# Changing a nanobody against a DUF1330 domain-containing protein

The target is a DUF1330 domain-containing protein: MTAYALAHVRSVELCADIVEYLERIQGTMDPFGGRFAFHGGEKEVVEGAWTGDLILIEFPTLDAVHSWWTSPEYRAIKNLRTDHMAADIVVFDTLPADYNVGATAAKLAKLL

The starting nanobody, numbered sequentially rather than by an antibody scheme: EVQLVESGGGLVQAGGSLRLSCVASGIISDDDELAWYRQPPGNERDWVATIYKDSTFYADSVKGRFTVSRDNAKNTLYLQMNSLEPEDTATYYCWDAEREIWGQGTLVTVSS

Predicted starting complex, target first:
Amino acid sequence: MTAYALAHVRSVELCADIVEYLERIQGTMDPFGGRFAFHGGEKEVVEGAWTGDLILIEFPTLDAVHSWWTSPEYRAIKNLRTDHMAADIVVFDTLPADYNVGATAAKLAKLL
Amino acid sequence: EVQLVESGGGLVQAGGSLRLSCVASGIISDDDELAWYRQPPGNERDWVATIYKDSTFYADSVKGRFTVSRDNAKNTLYLQMNSLEPEDTATYYCWDAEREIWGQGTLVTVSS
């Protein structure tokens, strides 16, 4: 199922390496079907507080995300980012089309 | 400088099993992202499997037949290959994504 890489960017030092990373990253994702879904756009805080930036990259499958993340092509550019950015990154799969939040609620109600 | 050395390849009949090893000359840990790739004769190198911490990931063509594992005490990555088919014939390489190094490869030939 569709999968994501999500980054919460706490800080970044803009420099030539970051620009080079941005110029090259799409080429590393293309063989795996990766595309940006959100990258530094406007965020409206509707509850609580949010600091930092959000990046969301979509892939066709979780295996594609991991194949990309460990690929020689991506690893050739990864340090251009990690040397200058403090971020937390997770990858995850999406829920199946028949997911029912009511079933989740029933499971949690049993733990009360 | 860390080196990776694969072993365990050979000739096996279809339906058979082999276990490949990849020994690192340096320390490996759960934080290392390690993978197996294979190159069929006359073709490009294809991703097979990845291990990171407690998670394993597989190409569709090998799911349910191959198992990647590691023994950090021995600095060794393993690939257990079961139910081998002639299309599994390839040179198998290990890849360390953090160090960006390849092993020299071990040939697996699956006869019908």

Every structure and effect described here is a computed prediction, and none has been tested in an experiment.

## CDR3 and CDR2

Taken as a pair, E98P/E100F appears to disfavor binding in the model. In the starting binder, E98 forms salt bridges with target R75 and K78, while E100 rests against R75. The mutant cannot be placed reliably on the target, perhaps because proline constrains CDR3 or the phenyl ring fits poorly. The starting design remains the template, the best design so far, on which each mutant is built.

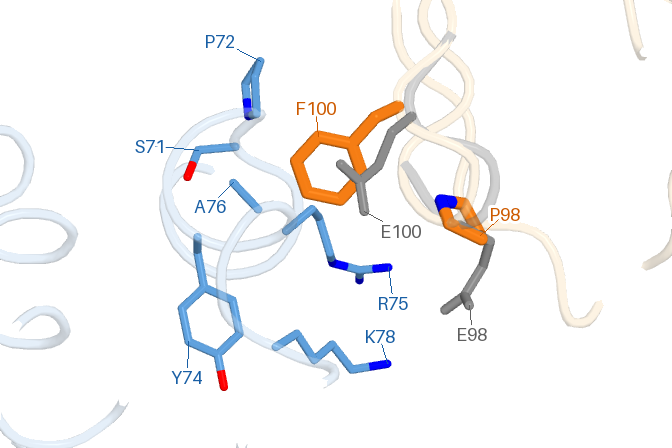
E98P/E100F overlaid on the template's pose near target R75 and K78, with old side chains gray, new ones orange and target residues blue. Each close-up shows one of several predicted models, with close polar atoms joined by dashes; the text goes by what most predictions agree on, which may be fewer bonds.

On this prediction, F57Y/Y58M/A97G would make binding weaker. Binder F57 lies against target H66, Y58 only grazes target D63, and A97 tucks against target T70 and R75. No dependable pose emerges. Glycine removes a contacting methyl group and may loosen the loop, though the CDR2 changes could also contribute. The template stays.

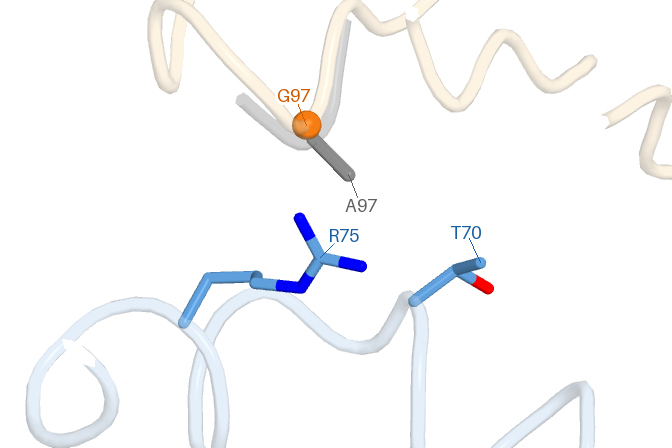
A97G overlaid on the template's pose, beside target T70 and R75.

Spanning CDR2 and CDR3, F57L/Y58W/W95Y in the binder is predicted to weaken binding to the target. Binder W95 hydrogen-bonds to the backbone of target T70 and leans on target P72, an arrangement that tyrosine's smaller ring may not reproduce. Leucine also removes the aromatic ring beside target H66. The mutant's placement is uncertain, and it is set aside.

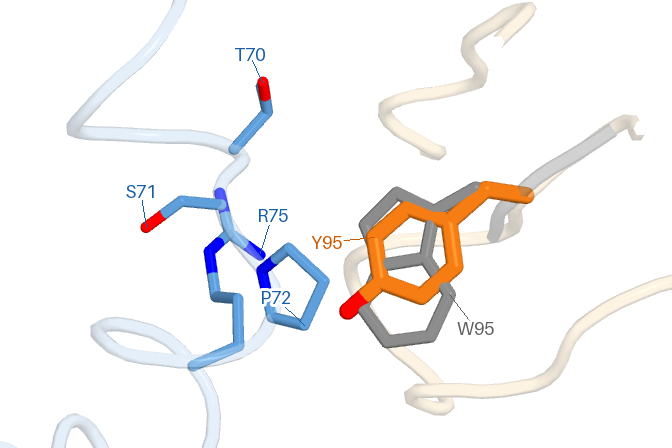
W95Y overlaid on the template's pose, beside target T70 and P72.

With S29T/D54F/S55G, this binder is predicted to grip the target far better. None of the replaced residues has a steady target contact, nor do the new T29 and G55, but F54 settles against target H66. Binder Y52 gains packing and a hydrogen bond with that histidine, and binder T50 now meets target T70. Meanwhile, binder E33 loses its hydrogen bond to target W69, and E98 its salt bridge to target K78.

An aromatic cluster around the histidine plausibly explains the gain, perhaps helped by glycine's flexibility, but no single change can take the credit. This mutant becomes the template.

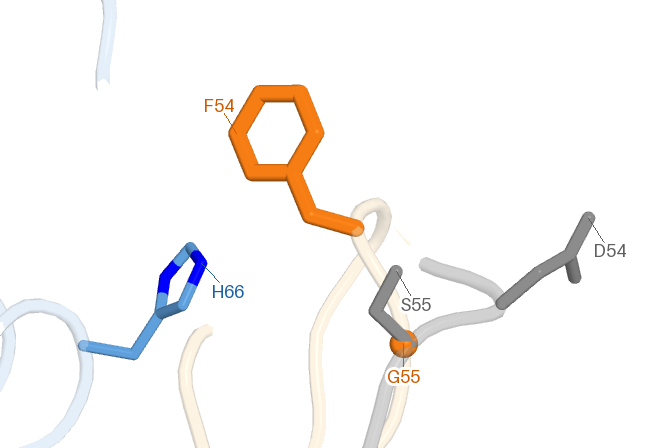
D54F/S55G near target H66, with the old binder overlaid on the new pose.

## Around the target's H66, T70 and R75

Looking at Y52L/A97S/E100D, the predicted binding verdict is strongly unfavorable. Binder Y52 covers target H66, W69 and T70, and leucine can supply neither its ring nor its hydrogen bond. The other changes put a polar hydroxyl and a shorter acid where the template meets target R75. Without a trustworthy pose, these remain only possible causes. The template is unchanged.

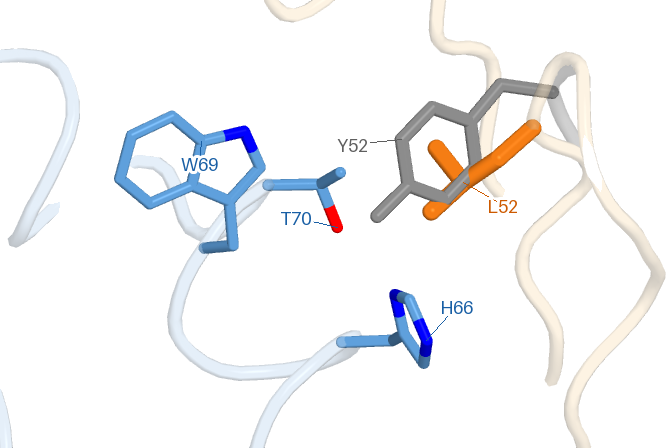
Y52L overlaid on the template's pose, among target H66, W69 and T70.

Taken together, E33Y/Y52H/A97T appears to strongly disfavor binding in the model. Binder E33 touches target T70 and pairs with the positive charge of target R75, which neutral tyrosine cannot balance. Histidine shrinks the ring at binder position 52, and threonine may crowd position 97. The mutant finds no convincing fit and is dropped.

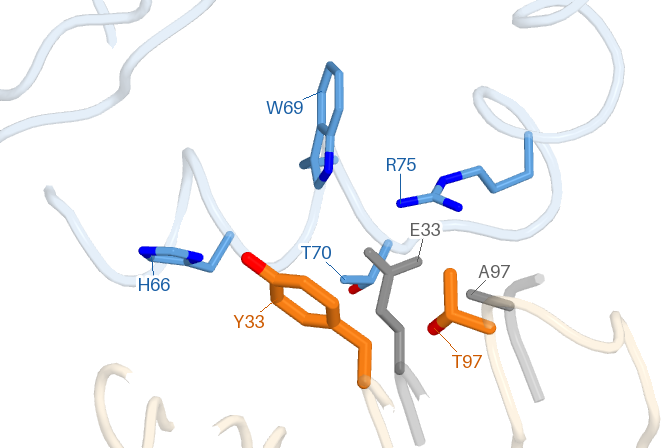
E33Y/A97T with target H66, W69, T70 and R75.

On this prediction, E33F/F54D/F57R would make binding much weaker. In the template, F54 and F57 both contact target H66, with F57 also reaching target L62 and D63. The mutant gives up those rings along with the acid facing target R75, which may undermine both parts of the site. Its pose is unresolved, and the template stands.

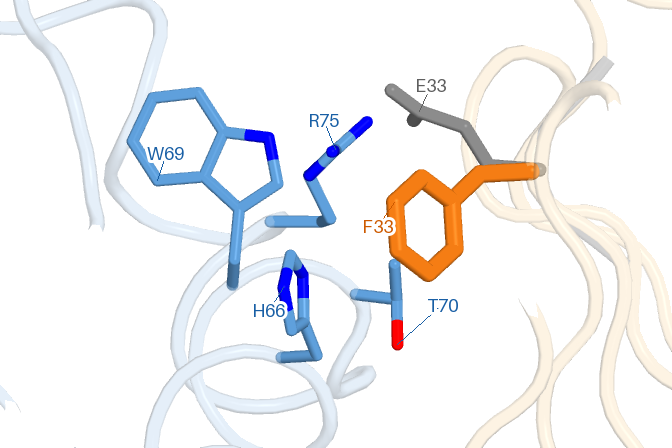
E33F overlaid on the template's pose, near target T70 and R75.

In CDR1 and CDR2, E33Q/F54T is predicted to greatly weaken binding to the target. Glutamine keeps roughly the shape of binder E33 but lacks the charge for a salt bridge with target R75. Threonine offers target H66 much less surface than phenylalanine does. Either loss could explain why no reliable complex emerges, and neither change is kept.

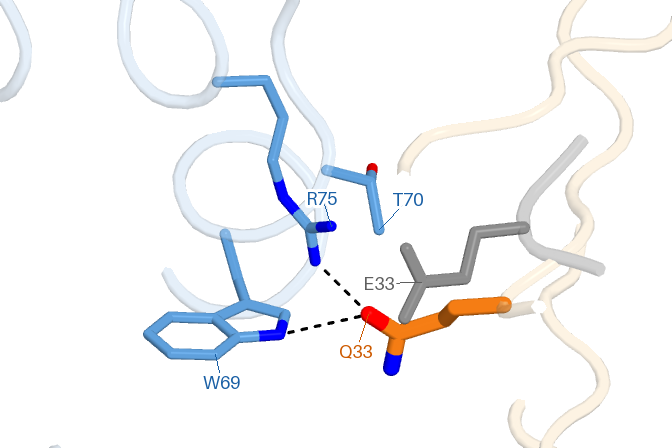
E33Q with target W69, T70 and R75.

With E33N/Y52R/F57G, this binder is expected to grip the target worse, and its pose shifts. Binder N33 still touches target T70 but has no salt bridge to target R75. Binder R52 stays against target H66 and pairs with target D63, while G57 only brushes the surface.

Binder Y37 and W47 find new partners in target E73 and F32, but binder F54 leaves H66 and T50 leaves T70. The new contacts apparently fail to repay those lost, so the template stays.

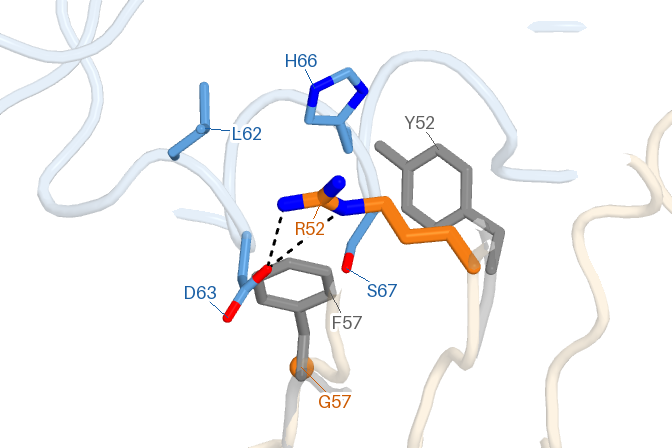
Y52R/F57G near target D63 and H66, with the old binder overlaid on the new pose.

Looking at T50R/F54L/F57M, the computed binding verdict is strongly unfavorable. Binder T50 sits against target T70, where a long, charged arginine may not fit. Leucine and methionine keep binder positions 54 and 57 hydrophobic but offer target H66 no flat rings. The mutant cannot be positioned with confidence and is not carried forward.

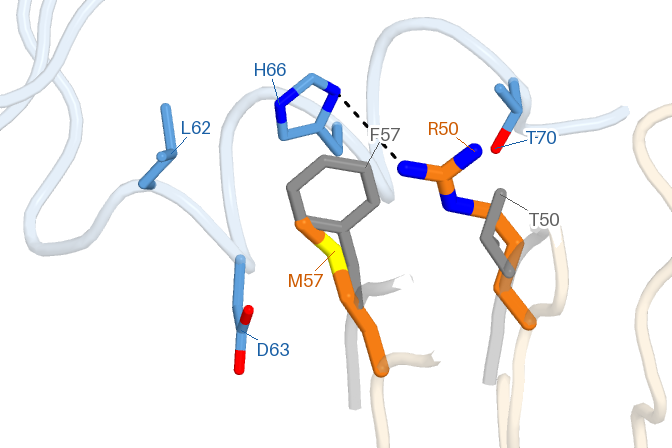
T50R/F57M with target L62, D63, H66 and T70.

Taken as a set, E33Y/Y52H/F57R appears to disfavor binding in the model. The binder shifts, with Y33 touching target R75 without a salt bridge and hydrogen-bonding to the backbone of target T70. Binder H52 and R57 both lie against T70 and no longer reach target H66, and R57 bonds to the backbone of target S67.

Framework residue W47 also trades target D63 and S67 for P72. This seems a poorer arrangement despite its new hydrogen bonds, and the template is retained.

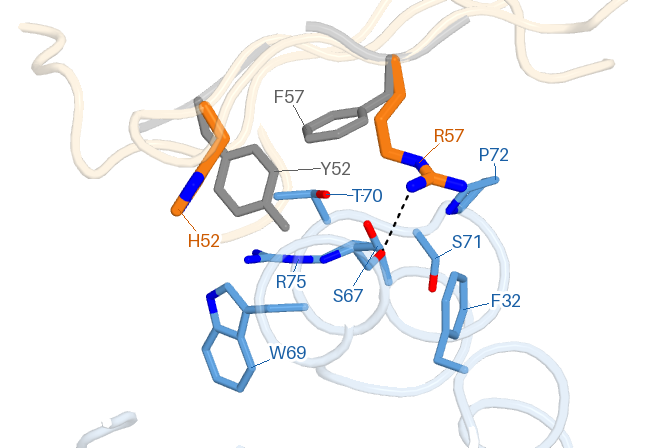
Y52H/F57R near target S67, T70 and S71, with the old binder overlaid on the new pose.

On this prediction, E33Q/A97L would make binding much weaker. Binder E33 and A97 both contact target T70 and R75, so this mutant removes a negative charge and adds bulk in the same small area. Lost attraction and crowding are both plausible, but there is no firm pose to distinguish them. Both changes are discarded.

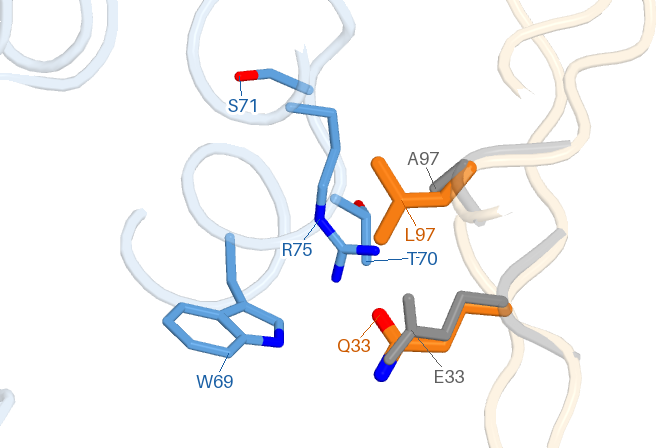
E33Q/A97L overlaid on the template's pose, beside target T70 and R75.

Across CDR2 and CDR3, Y52H/F57I/E98R is predicted to sharply weaken binding to the target. Binder Y52 and F57 give way to smaller side chains around target H66. Arginine replaces the acid of binder E98, so a salt bridge with target R75 could turn into repulsion. The mutant's placement remains doubtful, and the template holds.

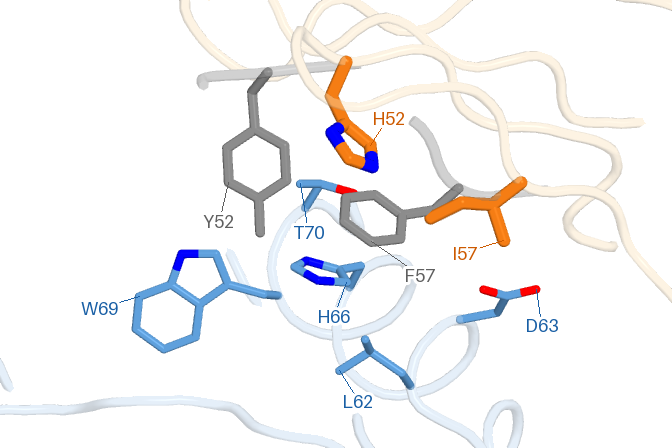
Y52H/F57I with target L62, D63, H66, W69 and T70.

With E33K/F54Y/E100L, this binder is expected to grip the target far worse. Lysine puts a positive charge where binder E33 pairs with target R75, a likely source of trouble. The mutant also adds a hydroxyl to the ring facing target H66 and a branched side chain beside R75. No credible pose separates these effects, and the changes are left behind.

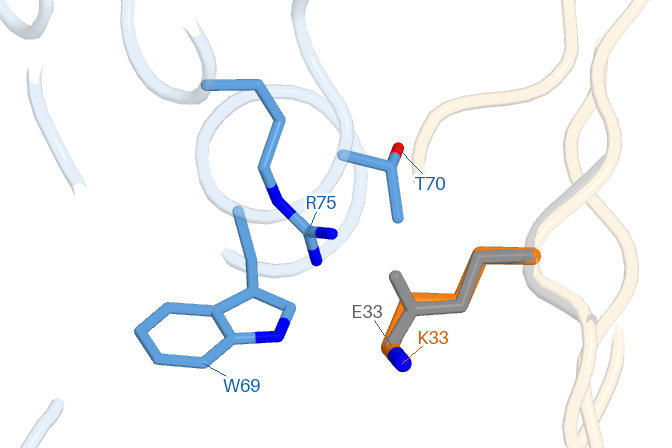
E33K overlaid on the template's pose, near target W69, T70 and R75.

Looking at F57Y/E98S, the predicted binding verdict is neutral. Binder Y57 keeps the contacts with target L62, D63 and H66 and adds a hydrogen bond to H66. Binder S98 has no salt bridge and scarcely reaches target R75.

Elsewhere, binder E33, T50 and the A97 backbone gain hydrogen bonds to target W69, T70 and R75, respectively, while binder Y52 loses its packing with W69 and F54 with H66. The E98 salt bridge may be dispensable, or the gains may offset its loss. The template keeps F57 and E98.

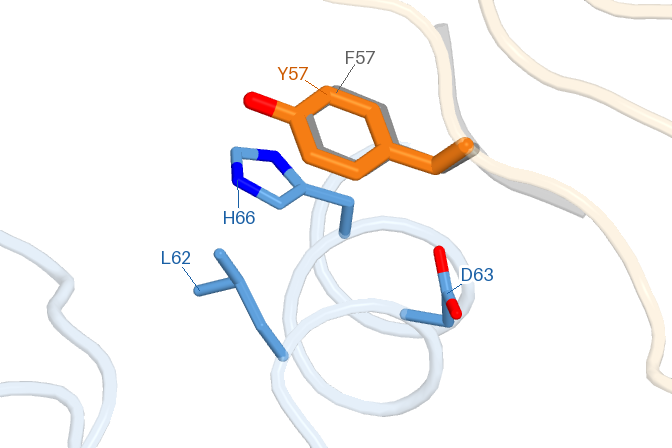
F57Y with target L62, D63 and H66.

## From the target's D63 to P72 and A76

Taken as a pair, W95N/A97V appears to strongly disfavor binding in the model. Asparagine can donate a hydrogen bond, but is probably too short to bond to the backbone of target T70 and cover target P72 as binder W95 does. Valine may also crowd alanine's place against target T70 and R75. No clear pose is found, and the template stays.

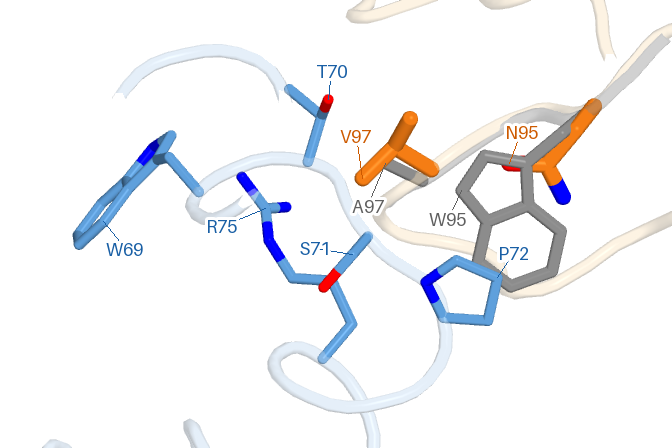
W95N/A97V overlaid on the template's pose, near target T70, P72 and R75.

On this prediction, E33K/F57V/E98D would make binding much weaker. Of the binder acids paired with target R75, one becomes positive and the other shorter. Valine also offers less surface than binder F57 to target L62, D63 and H66. Any of these could matter, but the modelled complex is too uncertain to say which. The mutant is dropped.

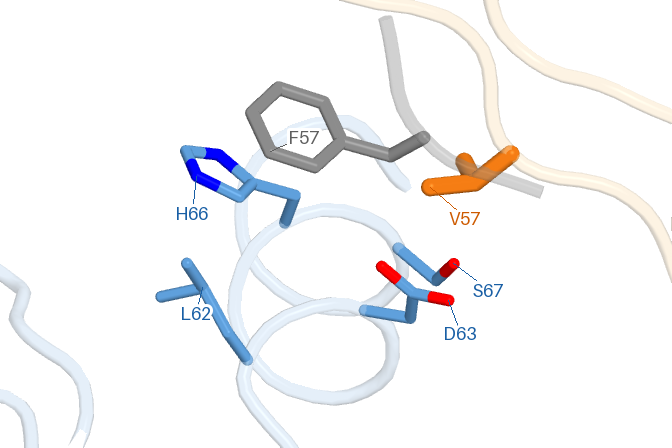
F57V with target L62, D63, H66 and S67.

In CDR2 and CDR3, T50S/E100M is predicted to strengthen binding to the target. Where binder E100 touches only target R75, M100 lies across P72, R75 and A76. Its flexible, nonpolar chain plausibly suits the proline ring, the arginine's carbon stem and the alanine methyl. The smaller binder S50 makes only faint contact with target T70.

Binder W47 gains contact with target H66 as Y52 lets go of it, and binder Y37 leaves P72. The backbone of binder D60 hydrogen-bonds to target D63, although their negative charges come close. Neither change is tested alone, and both enter the new template.

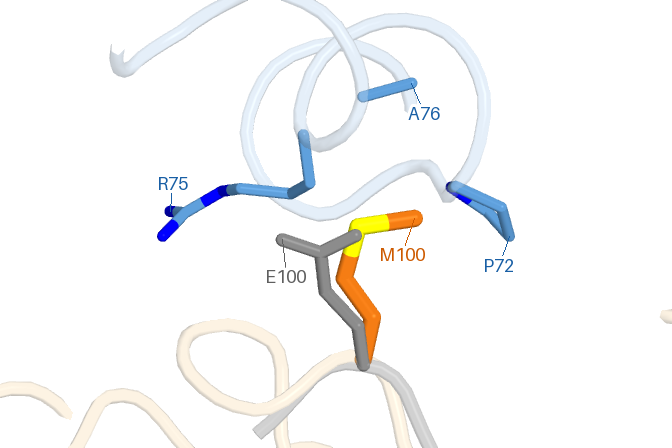
E100M with target P72, R75 and A76.

With W95M/M100L, this binder is predicted to grip the target far worse. Binder M95 still touches target P72 but lacks tryptophan's hydrogen bond to the backbone of target T70. Binder L100 keeps target R75 while losing P72 and A76. Binder Y37 picks up a bond to the T70 backbone, apparently too little to compensate, and the template is unchanged.

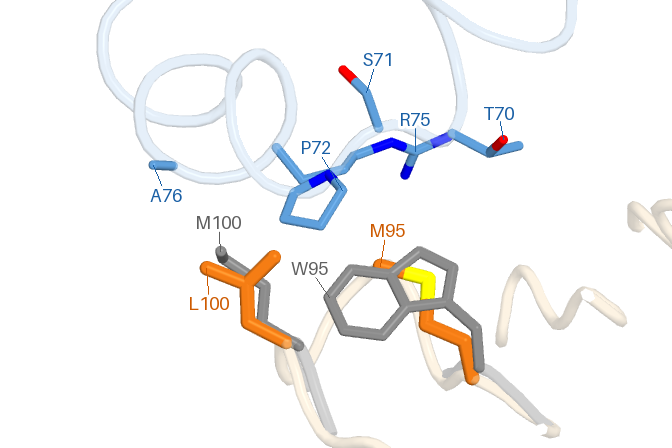
W95M/M100L with target T70, P72, R75 and A76.

## The whole interface

The best design carries S29T/T50S/D54F/S55G/E100M. It is predicted to bind far better than the starting nanobody, with moderate confidence in its modelled interface.

Its sequence is: EVQLVESGGGLVQAGGSLRLSCVASGIITDDDELAWYRQPPGNERDWVASIYKFGTFYADSVKGRFTVSRDNAKNTLYLQMNSLEPEDTATYYCWDAERMIWGQGTLVTVSS

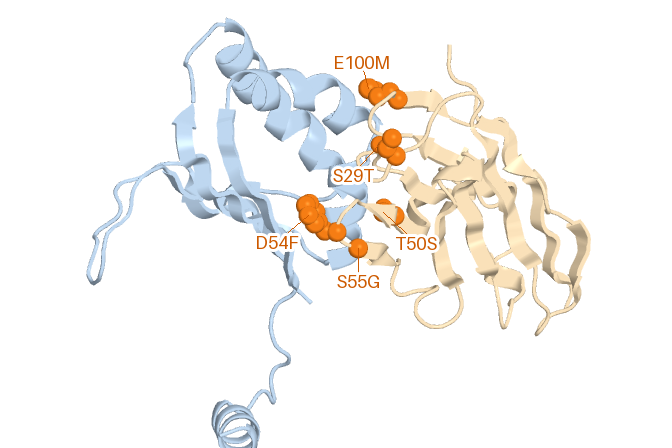
The final complex, with the target pale blue, the binder pale orange and side chains that differ from the start as orange spheres.

Around target R75, the predictions favor negative charge combined with close packing. Binder E33 pairs with this arginine and hydrogen-bonds to target W69, and every mutant that replaces it fares worse. The same holds for replacing the binder's small A97. Binder E98 pairs with target R75 and K78 but seems more tolerant, since serine there is neutral alongside F57Y.

Around target T70 and P72, they favor tryptophan at binder position 95, which supplies both a broad ring and a hydrogen bond to the target's backbone. Methionine at binder position 100, introduced with serine at 50, extends the packing to target A76. Framework residues Y37 and W102 support this patch.

From target D63 to T70, they favor aromatic side chains. In the final model, binder W47 and F57 meet target H66, while Y52 covers target W69 and T70. Tyrosine appears acceptable at binder position 57. Binder F54 arrives with T29 and G55 in the largest gain, though it is not among the final model's main contacts.

The predictions argue against positive charges facing target R75, extra bulk at binder position 97, and removing the rings at binder positions 52, 54, 57 and 95. Because every mutant combines changes, these preferences are inferences from the overall pattern.